# A nanobody against a DUF1249 domain-containing protein

The nanobody covered a largely aromatic surface where strand and helix residues meet, bordered by arginine and lysine side chains. That surface belongs to a DUF1249 domain-containing protein from Pseudomonadota. All structures and binding outcomes described here were computed, and none was measured.

Target sequence: MMQTLRQGRMPRNSLVAPLPNSFSGLMEMYEGNYIRLRKLLGDKDSMPAVAVSRVDHGMDLYLQVLEQTKYTATIALTYYFSDAEEGFLAYPNLKLRIYYDALQAEVMSQAYKRRDPNFHAFNHKVDPTLLKRWRMNRFLYKWLSYCDRQGHSFQVGATSGQNQLITKNVEIPLQDKASSSTIIE

Starting nanobody: QVQLQESGGGLVQAGGSLRLSCAASGSIVIFFFTGWYRQAPGKEREFVATITSNGSTNYADSVKGRFTISRDNAKNTVYLQMNSLKPEDTAVYYCAVSFLFEVDSEEDYDYWGQGTQVTVSS

Predicted starting complex, target first:
């Protein structure tokens, strides 16, 4: 009678899901996001400092490594959408921190844009800061899953034909035209 | 506070047309996935159409060829053009929006409108 609810793969905790806004639920999001980011980015020692992943029938995904140490990395990840007149909108434009020792990743911030912060609000009696963190990291979790389904990857040496990885002469349209990146082959 | 406002509902004869609008108001809001759903009295809410920010659309089989979902990013508004209306299209129509780029279930929508009544008389 009870069969797999999804074609293919049962969720790891099909009987018990992490509670929203709980500390343990947040830690599970950090761990899940680490796994997904490591798959997207590849080996930490060969991450491109600036790159674009391009897929058929999808949006270009932009990566910038802002800081990397032996134990951590800070990256920016976003799409860019053209404005009809002059410019680009970066969205979701997330700054992410990766903790290699803890096997966790989290959303540190989202760069300013015209967003309604109330989309994070619940009618629950829980810590609003914890709730905001959980919602942003759940967004990241779903977004990274979407990127994976679209075929995005920043692994150096990916086969041509699934995505095109561009690591040289990348220009970041909305971050800063004076950045260290340029489009030169 | 984001508020979604549906408009364009009403009473129409079978074979007629209506255009529903879903507009977001409030603080700065950018939505990347929008859906239309409908619920007839005594029935479950059902999927009608979806549109992504890049213009990809999906339709329920019952409305394909008759309904068109479209998006005006400058006005932050999504439209549902309903042509060749039938009495079975009578329902309350709801728009829903998400910050996600793809929505797999109704629980992933961030905001729902209050609904607008569409009544198709024979």
């Amino acid at each position: 009678m009870m069969q797999t609810l999804r074609q293919g793969r049962m969720p790891r905790n099909s009987l018990v899901a992490p509670l929203p806004n709980s500390f343990s639920g947040l830690m599970e999001m950090y761990e899940g996001n680490y796994i997904r980011l490591r798959k997207l980015l590849g080996d930490k020692d060969s991450m491109p400092a600036v790159a674009v992943s391009r897929v058929d029938h999808g949006m270009d995904l932009y990566l910038q490594v802002l800081e990397q140490t032996k134990y951590t990395a800070t990256i920016a990840l976003t799409y860019y959408f053209s404005d009809a007149e002059e410019g680009f909108l970066a969205y979701p434009n997330l700054k992410l921190r990766i903790y290699y020792d803890a096997l966790q990743a989290e959303v540190m911030s989202q760069a300013y844009k015209r967003r309604d912060p109330n989309f994070h609000a619940f009618n629950h009696k829980v810590d609003p800061t914890l709730l905001k963190r959980w919602r942003m990291n759940r967004f990241l979790y779903k977004w990274l899953s979407y990127c994976d389904r679209q075929g995005h990857s920043f692994q150096v040496g990916a086969t041509s034909g699934q995505n095109q990885l561009i690591t040289k002469n990348v220009e970041i349209p909305l971050q800063d035209k004076a950045s260290s990146s340029t489009i030169i082959e | 506070q984001v508020q979604l406002q549906e408009s364009g509902g009403g009473l129409v004869q079978a074979g007629g047309s209506l255009r529903l609008s879903c507009a977001a108001s409030g603080s700065i809001v950018i939505f990347f996935f929008t859906g239309w759903y409908r619920q007839a009295p005594g029935k479950e809410r059902e999927f009608v159409a979806t549109i992504t920010s890049n213009g990809s659309t999906n339709y329920a089989d019952s409305v394909k060829g008759r309904f068109t979902i479209s998006r005006d990013n400058a006005k932050n508004t999504v439209y549902l053009q309903m042509n060749s209306l039938k009495p079975e299209d009578t329902a309350v129509y709801y728009c829903a929006v998400s910050f996600l780029f793809e929505v797999d279930s109704e629980e992933d929508y961030d905001y729902w409108g209050q609904g607008t009544q569409v009544t198709v008389s024979s």

Residues are numbered sequentially along each chain, without an antibody numbering scheme.

In the starting model, the binder's CDR3 placed Phe101 among target Met59, Tyr79, Phe81, Tyr91, Pro92, Trp143 and Tyr146. Binder Glu102 paired with target Arg149, and binder Asp108 with target Arg138 and Lys142. From CDR1, Phe32 rested against target Phe81 and Tyr91. Each variant was made from, and compared with, the best design so far, called the parent.

## CDR3 and CDR1 on the aromatic surface and its basic rim

Ser27Thr + Phe101Val was disfavored by the calculation. The binder adopted a different pose, in which Thr27 of CDR1 reached target Leu89, whereas the serine had made no lasting contact. In CDR3, Val101 kept none of the phenylalanine's packing. A short, branched side chain probably could not fill the space between the target's rings, although the substitutions were not tested separately.

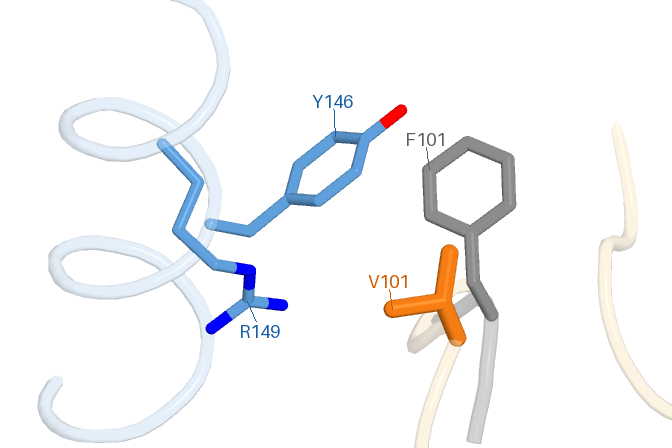
Phe101Val near target Tyr146 and Arg149, with the parent laid onto the new pose, the old side chain gray, the new one orange and target residues blue. Dashes in these pictures mark polar contacts in a single prediction; a bond that most other predictions lack is treated as absent in the text.

Asp108Thr + Tyr111Phe, both in CDR3, was strongly disfavored, and the binder could no longer be placed reliably. In the parent, Asp108 formed salt bridges with target Arg138 and Lys142, while Tyr111 only grazed target Asn118. Threonine has no charge to offer that basic patch, so the missing carboxylate seemed the likelier cause.

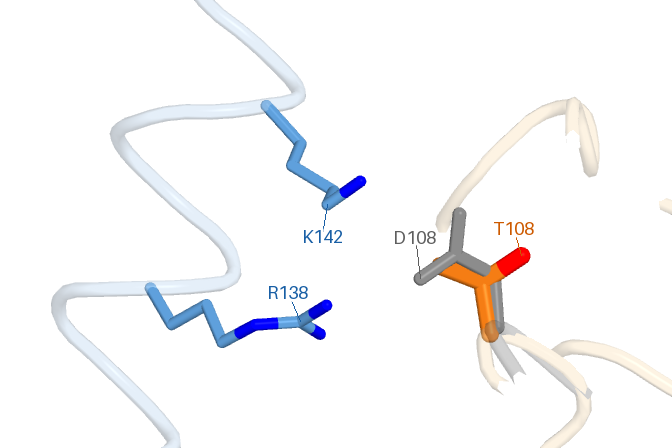
Asp108Thr beside target Arg138 and Lys142, with the variant laid onto the parent's pose.

Ile28Thr + Phe32Leu, in CDR1, was also heavily disfavored and gave no dependable pose. Binder Ile28 had only brushed target Arg115, but Phe32 had lain against target Phe81 and Tyr91. Leucine may have fitted those rings poorly, or the more polar threonine may have unsettled the loop.

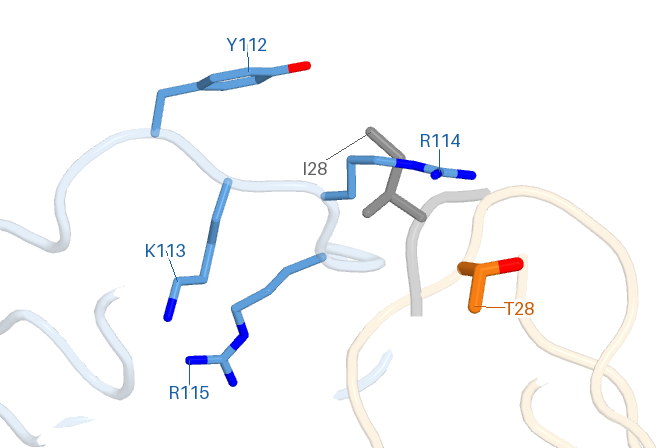
Ile28Thr near target Tyr112, Lys113, Arg114 and Arg115, overlaid on the parent's pose.

With Phe101Tyr + Tyr111Trp, the calculation strongly disfavored the variant and left its placement uncertain. Tyrosine keeps the ring at binder position 101 but adds a hydroxyl, which may have found neither room nor a partner among the target's aromatics. The bulkier tryptophan, replacing a marginal contact with target Asn118, could also have contributed.

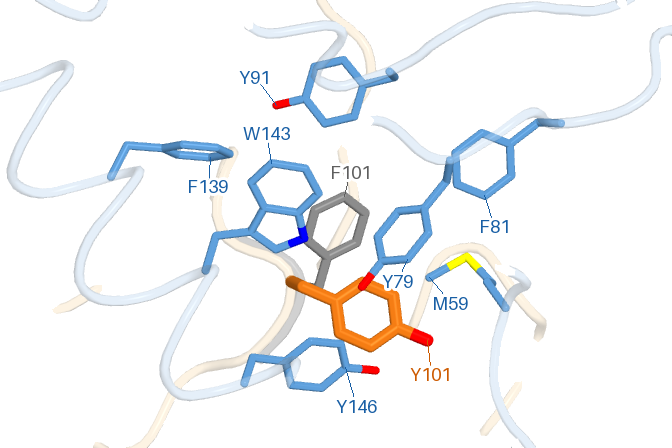
Phe101Tyr among target Tyr79, Phe81, Tyr91, Trp143 and Tyr146, overlaid on the parent's pose.

Phe99Gln + Phe101Pro was disfavored by a wide margin, with no credible docking. In the parent's CDR3, Phe99 had made a backbone hydrogen bond to target Tyr91 and leaned on target Phe119. Both binder rings were now gone, and proline also restricts the backbone, so the loop probably lost its shape along with its packing.

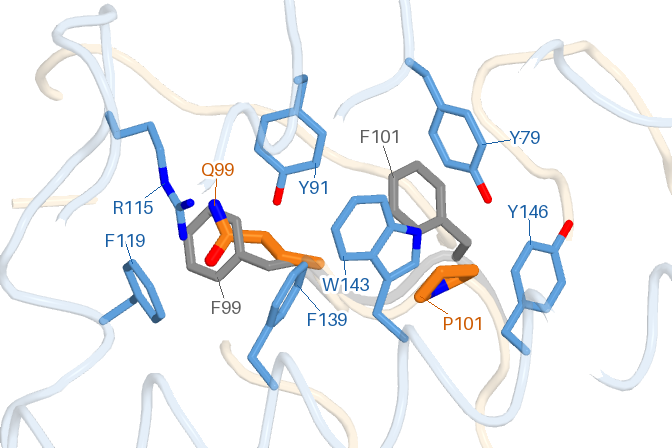
Phe99Gln + Phe101Pro with target Tyr91, Phe119, Trp143 and Tyr146, overlaid on the parent's pose.

Ile28Thr + Phe101Pro was likewise strongly disfavored. Binder Phe99 was intact this time, yet no trustworthy complex emerged. Removing the ring that sat among the target's aromatics was a more plausible cause than losing a glancing contact with target Arg115, though Ile28Thr could not be cleared.

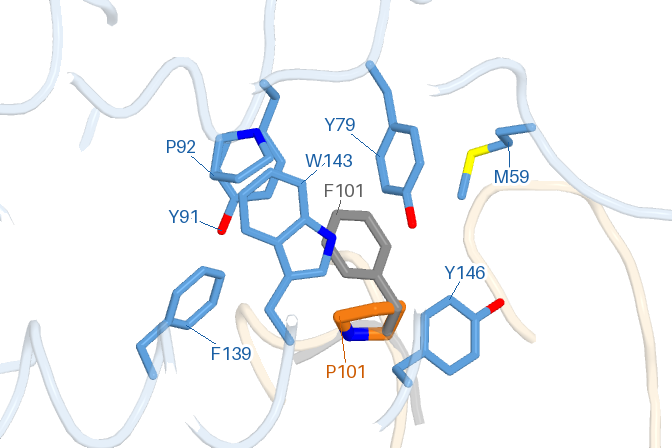
Phe101Pro among target Met59, Tyr79, Tyr91, Trp143 and Tyr146, overlaid on the parent's pose.

Phe101Trp + Glu102Ile was sharply disfavored by the calculation, which could not settle on a binding mode. Binder Glu102 had lain against target Tyr146 while pairing with target Arg149, and isoleucine cannot make that salt bridge. The indole at binder position 101 may also have been too large for a site that accommodated phenylalanine.

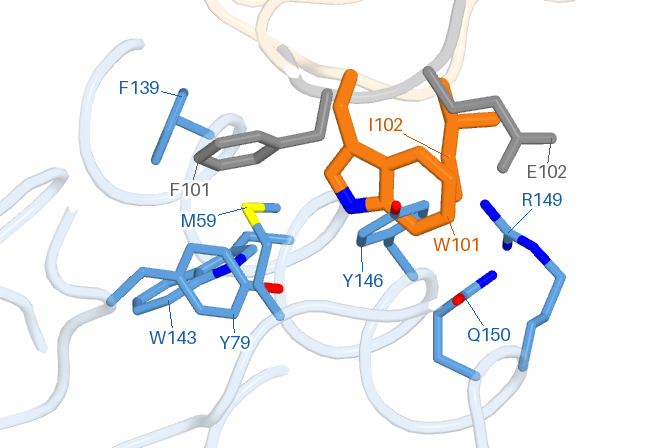
Phe101Trp + Glu102Ile near target Trp143, Tyr146 and Arg149, overlaid on the parent's pose.

Ile30Trp + Glu102Leu came out strongly disfavored, without a reliable pose even though binder Phe101 remained. A hydrophobic residue again replaced the acidic partner of target Arg149, which suggested that the charge mattered. However, CDR1 also had to absorb a large indole where Ile30 had merely skimmed target Leu89.

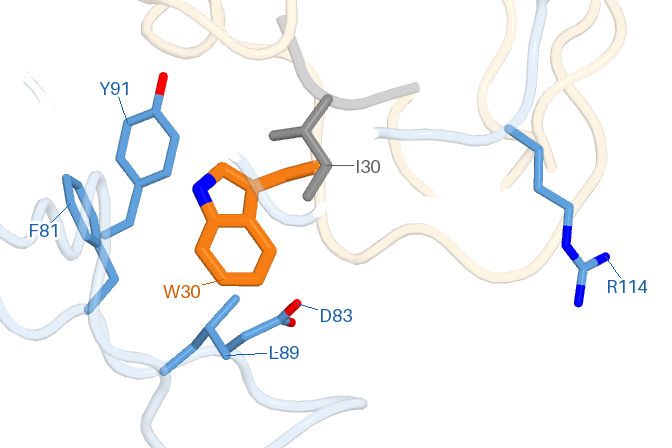
Ile30Trp with target Phe81, Asp83, Leu89, Tyr91 and Arg114.

Ile28Glu + Phe32Tyr was heavily disfavored as well. A glutamate at binder position 28 might in principle pair with nearby target Arg115, but the model was too uncertain to show any contact. The new charge may have disturbed CDR1, or the added hydroxyl may have spoiled the fit against target Phe81 and Tyr91. The starting design remained the parent.

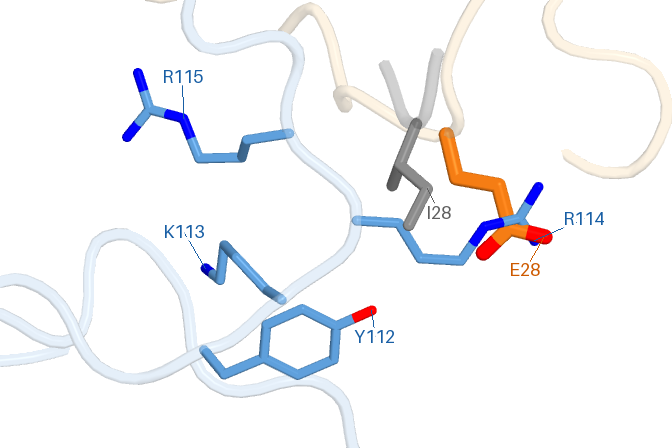
Ile28Glu near target Tyr112, Lys113, Arg114 and Arg115, overlaid on the parent's pose.

## The CDR3 backbone beside target Tyr91

Phe99Tyr + Tyr111Ile was neither favored nor disfavored, and the parent was kept. In a shifted pose, binder Tyr99 preserved the backbone hydrogen bond to target Tyr91 and packed against that residue instead of target Phe119. Binder Ile111 lost the faint contact with target Asn118. This suggested that a ring at position 111 was dispensable and that position 99 had some latitude.

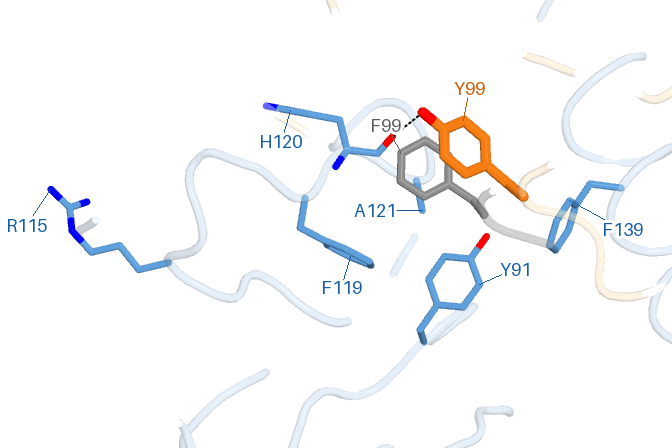
Phe99Tyr with target Tyr91, Arg115, Phe119 and Phe139.

Phe99Leu + Tyr111Val was disfavored by the calculation. The binder docked differently, with Leu99 against target Tyr79, Tyr91 and Pro92, and Val111 making no persistent contact. The backbone hydrogen bond to target Tyr91 disappeared. Leucine thus took up part of the surface that Phe101 used in the parent, apparently in a poorer arrangement.

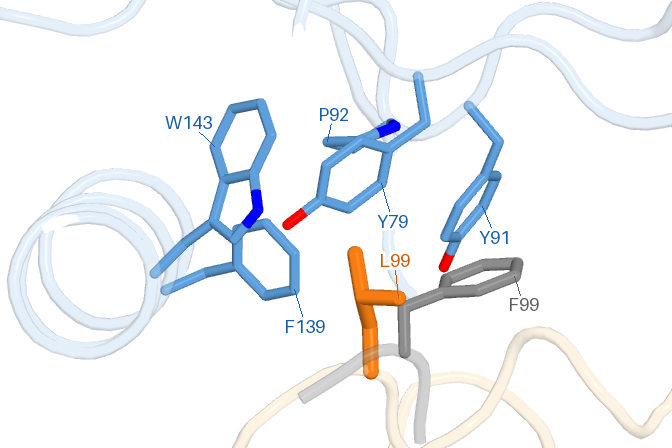
Phe99Leu with target Tyr79, Tyr91 and Pro92, with the parent laid onto the new pose.

## The loops around target Phe81 and the edges of the site

Val29Phe + Ser53Trp was favored by the calculation and became the parent. In CDR1, position 29 traded light contacts with target Arg115 and Asp116 for an equally light one with target Ser181. In CDR2, Trp53 just reached target Phe81, where serine had had no stable partner. Such slight contacts did not explain the gain by themselves. The pose also shifted, and in this model binder Phe99 and Asp110 met target Arg114, while binder Asp104 paired with target Lys142.

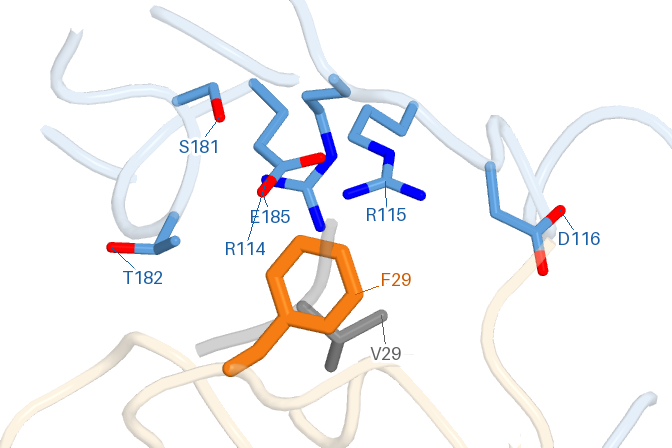
Val29Phe with target Arg115, Asp116, Ser181 and Thr182.

Trp53Lys + Phe99Val was disfavored relative to that new parent. Binder Lys53 lay against target Phe81, and Val99 kept the backbone hydrogen bond to target Tyr91 while its packing moved from target Arg114 to Phe139. As the pose shifted, CDR1 gained contacts with target Leu89, Tyr91 and Met59. However, binder Asp104 lost its salt bridge to target Lys142, and binder Asp108 lost its bridge to target Arg138. The added contacts apparently did not repay the loss of charge pairing.

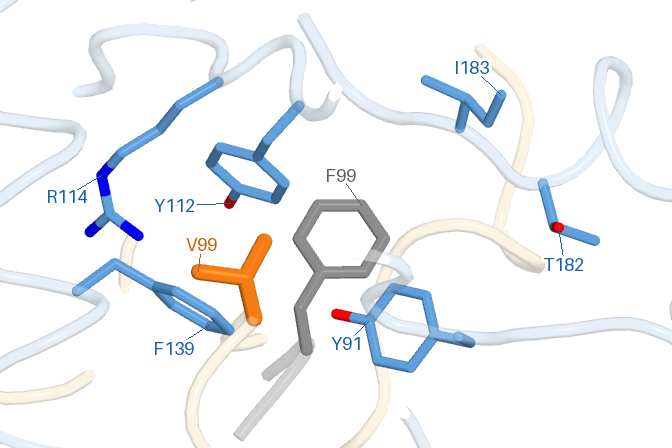
Phe99Val with target Tyr91, Arg114 and Phe139.

Phe101Met + Asp110Gln was strongly disfavored. The binder took a different pose, in which Met101 retained only target Tyr146 from the phenylalanine's aromatic surroundings. Further along CDR3, Gln110 gave up the salt bridge to target Arg114 and scarcely met target Phe139. A flexible thioether was probably a poor substitute for a flat ring here, though the lost charge may have shared the blame.

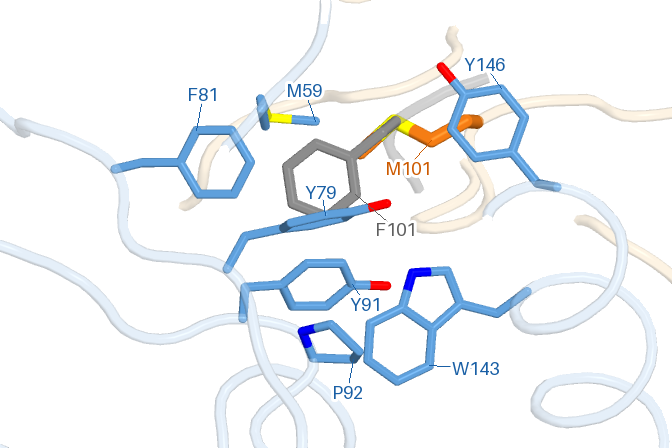
Phe101Met with target Met59, Tyr79, Phe81, Tyr91, Trp143 and Tyr146.

Phe32Trp + Asp108Gln was disfavored by a large margin and yielded no convincing complex. It enlarged the binder ring facing target Phe81 and Tyr91, and it neutralized the partner of target Arg138 and Lys142. The result echoed the Asp108Thr variant and fitted a need for that acid, but crowding by tryptophan was also possible.

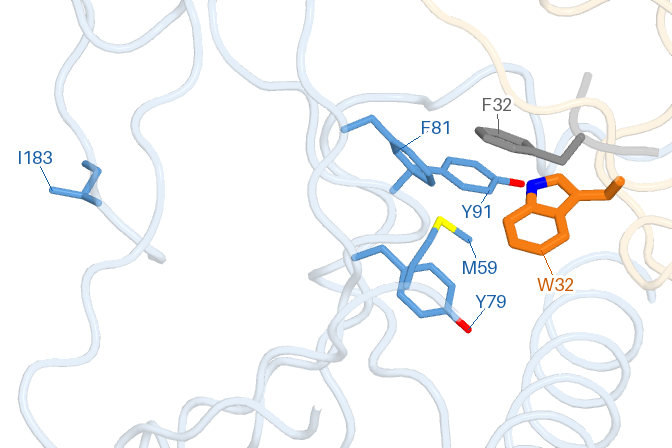
Phe32Trp with target Met59, Tyr79, Phe81, Tyr91 and Ile183.

Phe32Met + Phe99Arg was favored, and both substitutions were carried forward. Binder Met32 maintained the packing against target Phe81 and Tyr91, so that contact did not require a ring. Binder Arg99 kept the backbone hydrogen bond to target Tyr91 and, in place of the old packing against target Arg114, lay along target Ile183 and hydrogen-bonded to its backbone. Arginine suits such a role, with a long aliphatic stem and a hydrogen-donating tip. A shift in pose also brought binder Phe29 onto target Phe81, Leu89 and Tyr91. Neither substitution could be credited alone.

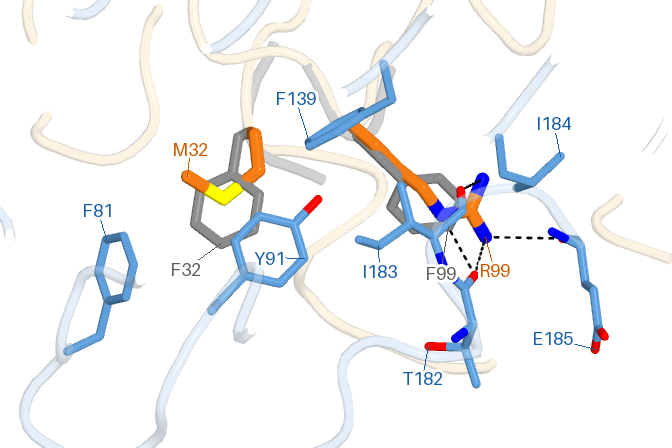
Phe32Met + Phe99Arg with target Phe81, Tyr91, Thr182 and Ile183.

Ile30Val + Phe31Asn was favored by the calculation and replaced the parent. Neither CDR1 position held a consistent target contact before or after, so direct interactions did not account for the result. The pose shifted, and binder Phe33 gained packing against target Leu5. The smaller side chains may have let the loop settle differently.

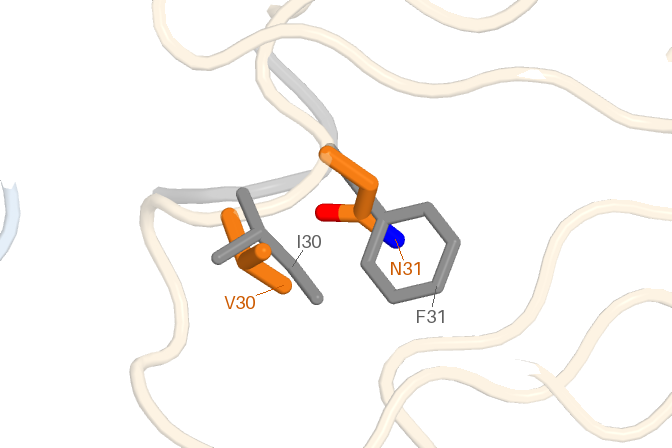
Ile30Val + Phe31Asn, with the parent laid onto the new pose and no target residue near enough to draw.

## The interface as a whole

The best design carried Val29Phe + Ile30Val + Phe31Asn + Phe32Met + Ser53Trp + Phe99Arg. The calculation strongly favored it over the starting nanobody and predicted its interface with confidence.

Final nanobody: QVQLQESGGGLVQAGGSLRLSCAASGSIFVNMFTGWYRQAPGKEREFVATITWNGSTNYADSVKGRFTISRDNAKNTVYLQMNSLKPEDTAVYYCAVSRLFEVDSEEDYDYWGQGTQVTVSS

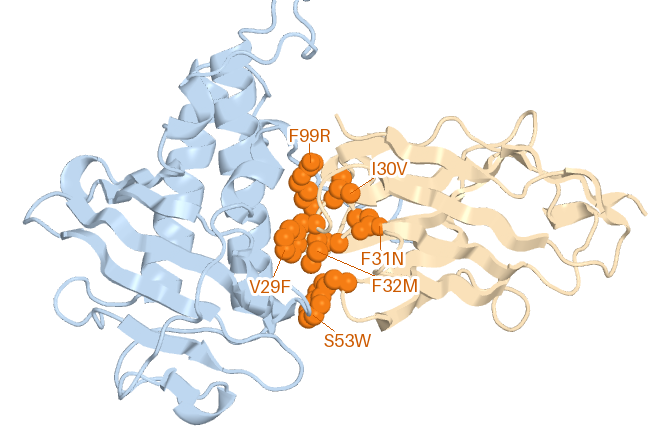
The whole final complex, with the target pale blue, the binder pale orange and the side chains that differ from the start as orange spheres.

The predictions favored a binder with phenylalanine at position 101, seated among the target's aromatic residues, and with Leu100 beside it against target Phe139 and Lys142. They favored acids along the basic rim, with binder Glu102 facing target Arg149, Asp104 facing target Lys142, and Asp108 facing target Arg138 and Lys142. At binder position 99, the favored designs all kept the backbone hydrogen bond to target Tyr91, although that bond alone was not sufficient. In the final model, Arg99 also packed against target Ile183 and hydrogen-bonded to the backbone of target Thr182.

Around target Phe81, the preferred cover was hydrophobic, supplied by binder Phe29, Met32 and Trp53, with the tryptophan also reaching target Met59. Near the target's N terminus, binder Phe33 and Thr50 met target Leu5, and framework Phe47 met target Arg6. Smaller residues were favored as a pair at binder positions 30 and 31, which made no steady contact.

The changes to avoid, by these predictions, were replacing binder Phe101, even with another aromatic, and neutralizing Glu102 or Asp108. Polar residues at position 28, and leucine, tyrosine or tryptophan at position 32, also appeared only in strongly disfavored variants. Because every variant carried a pair of substitutions, each of these single-position preferences remains an inference.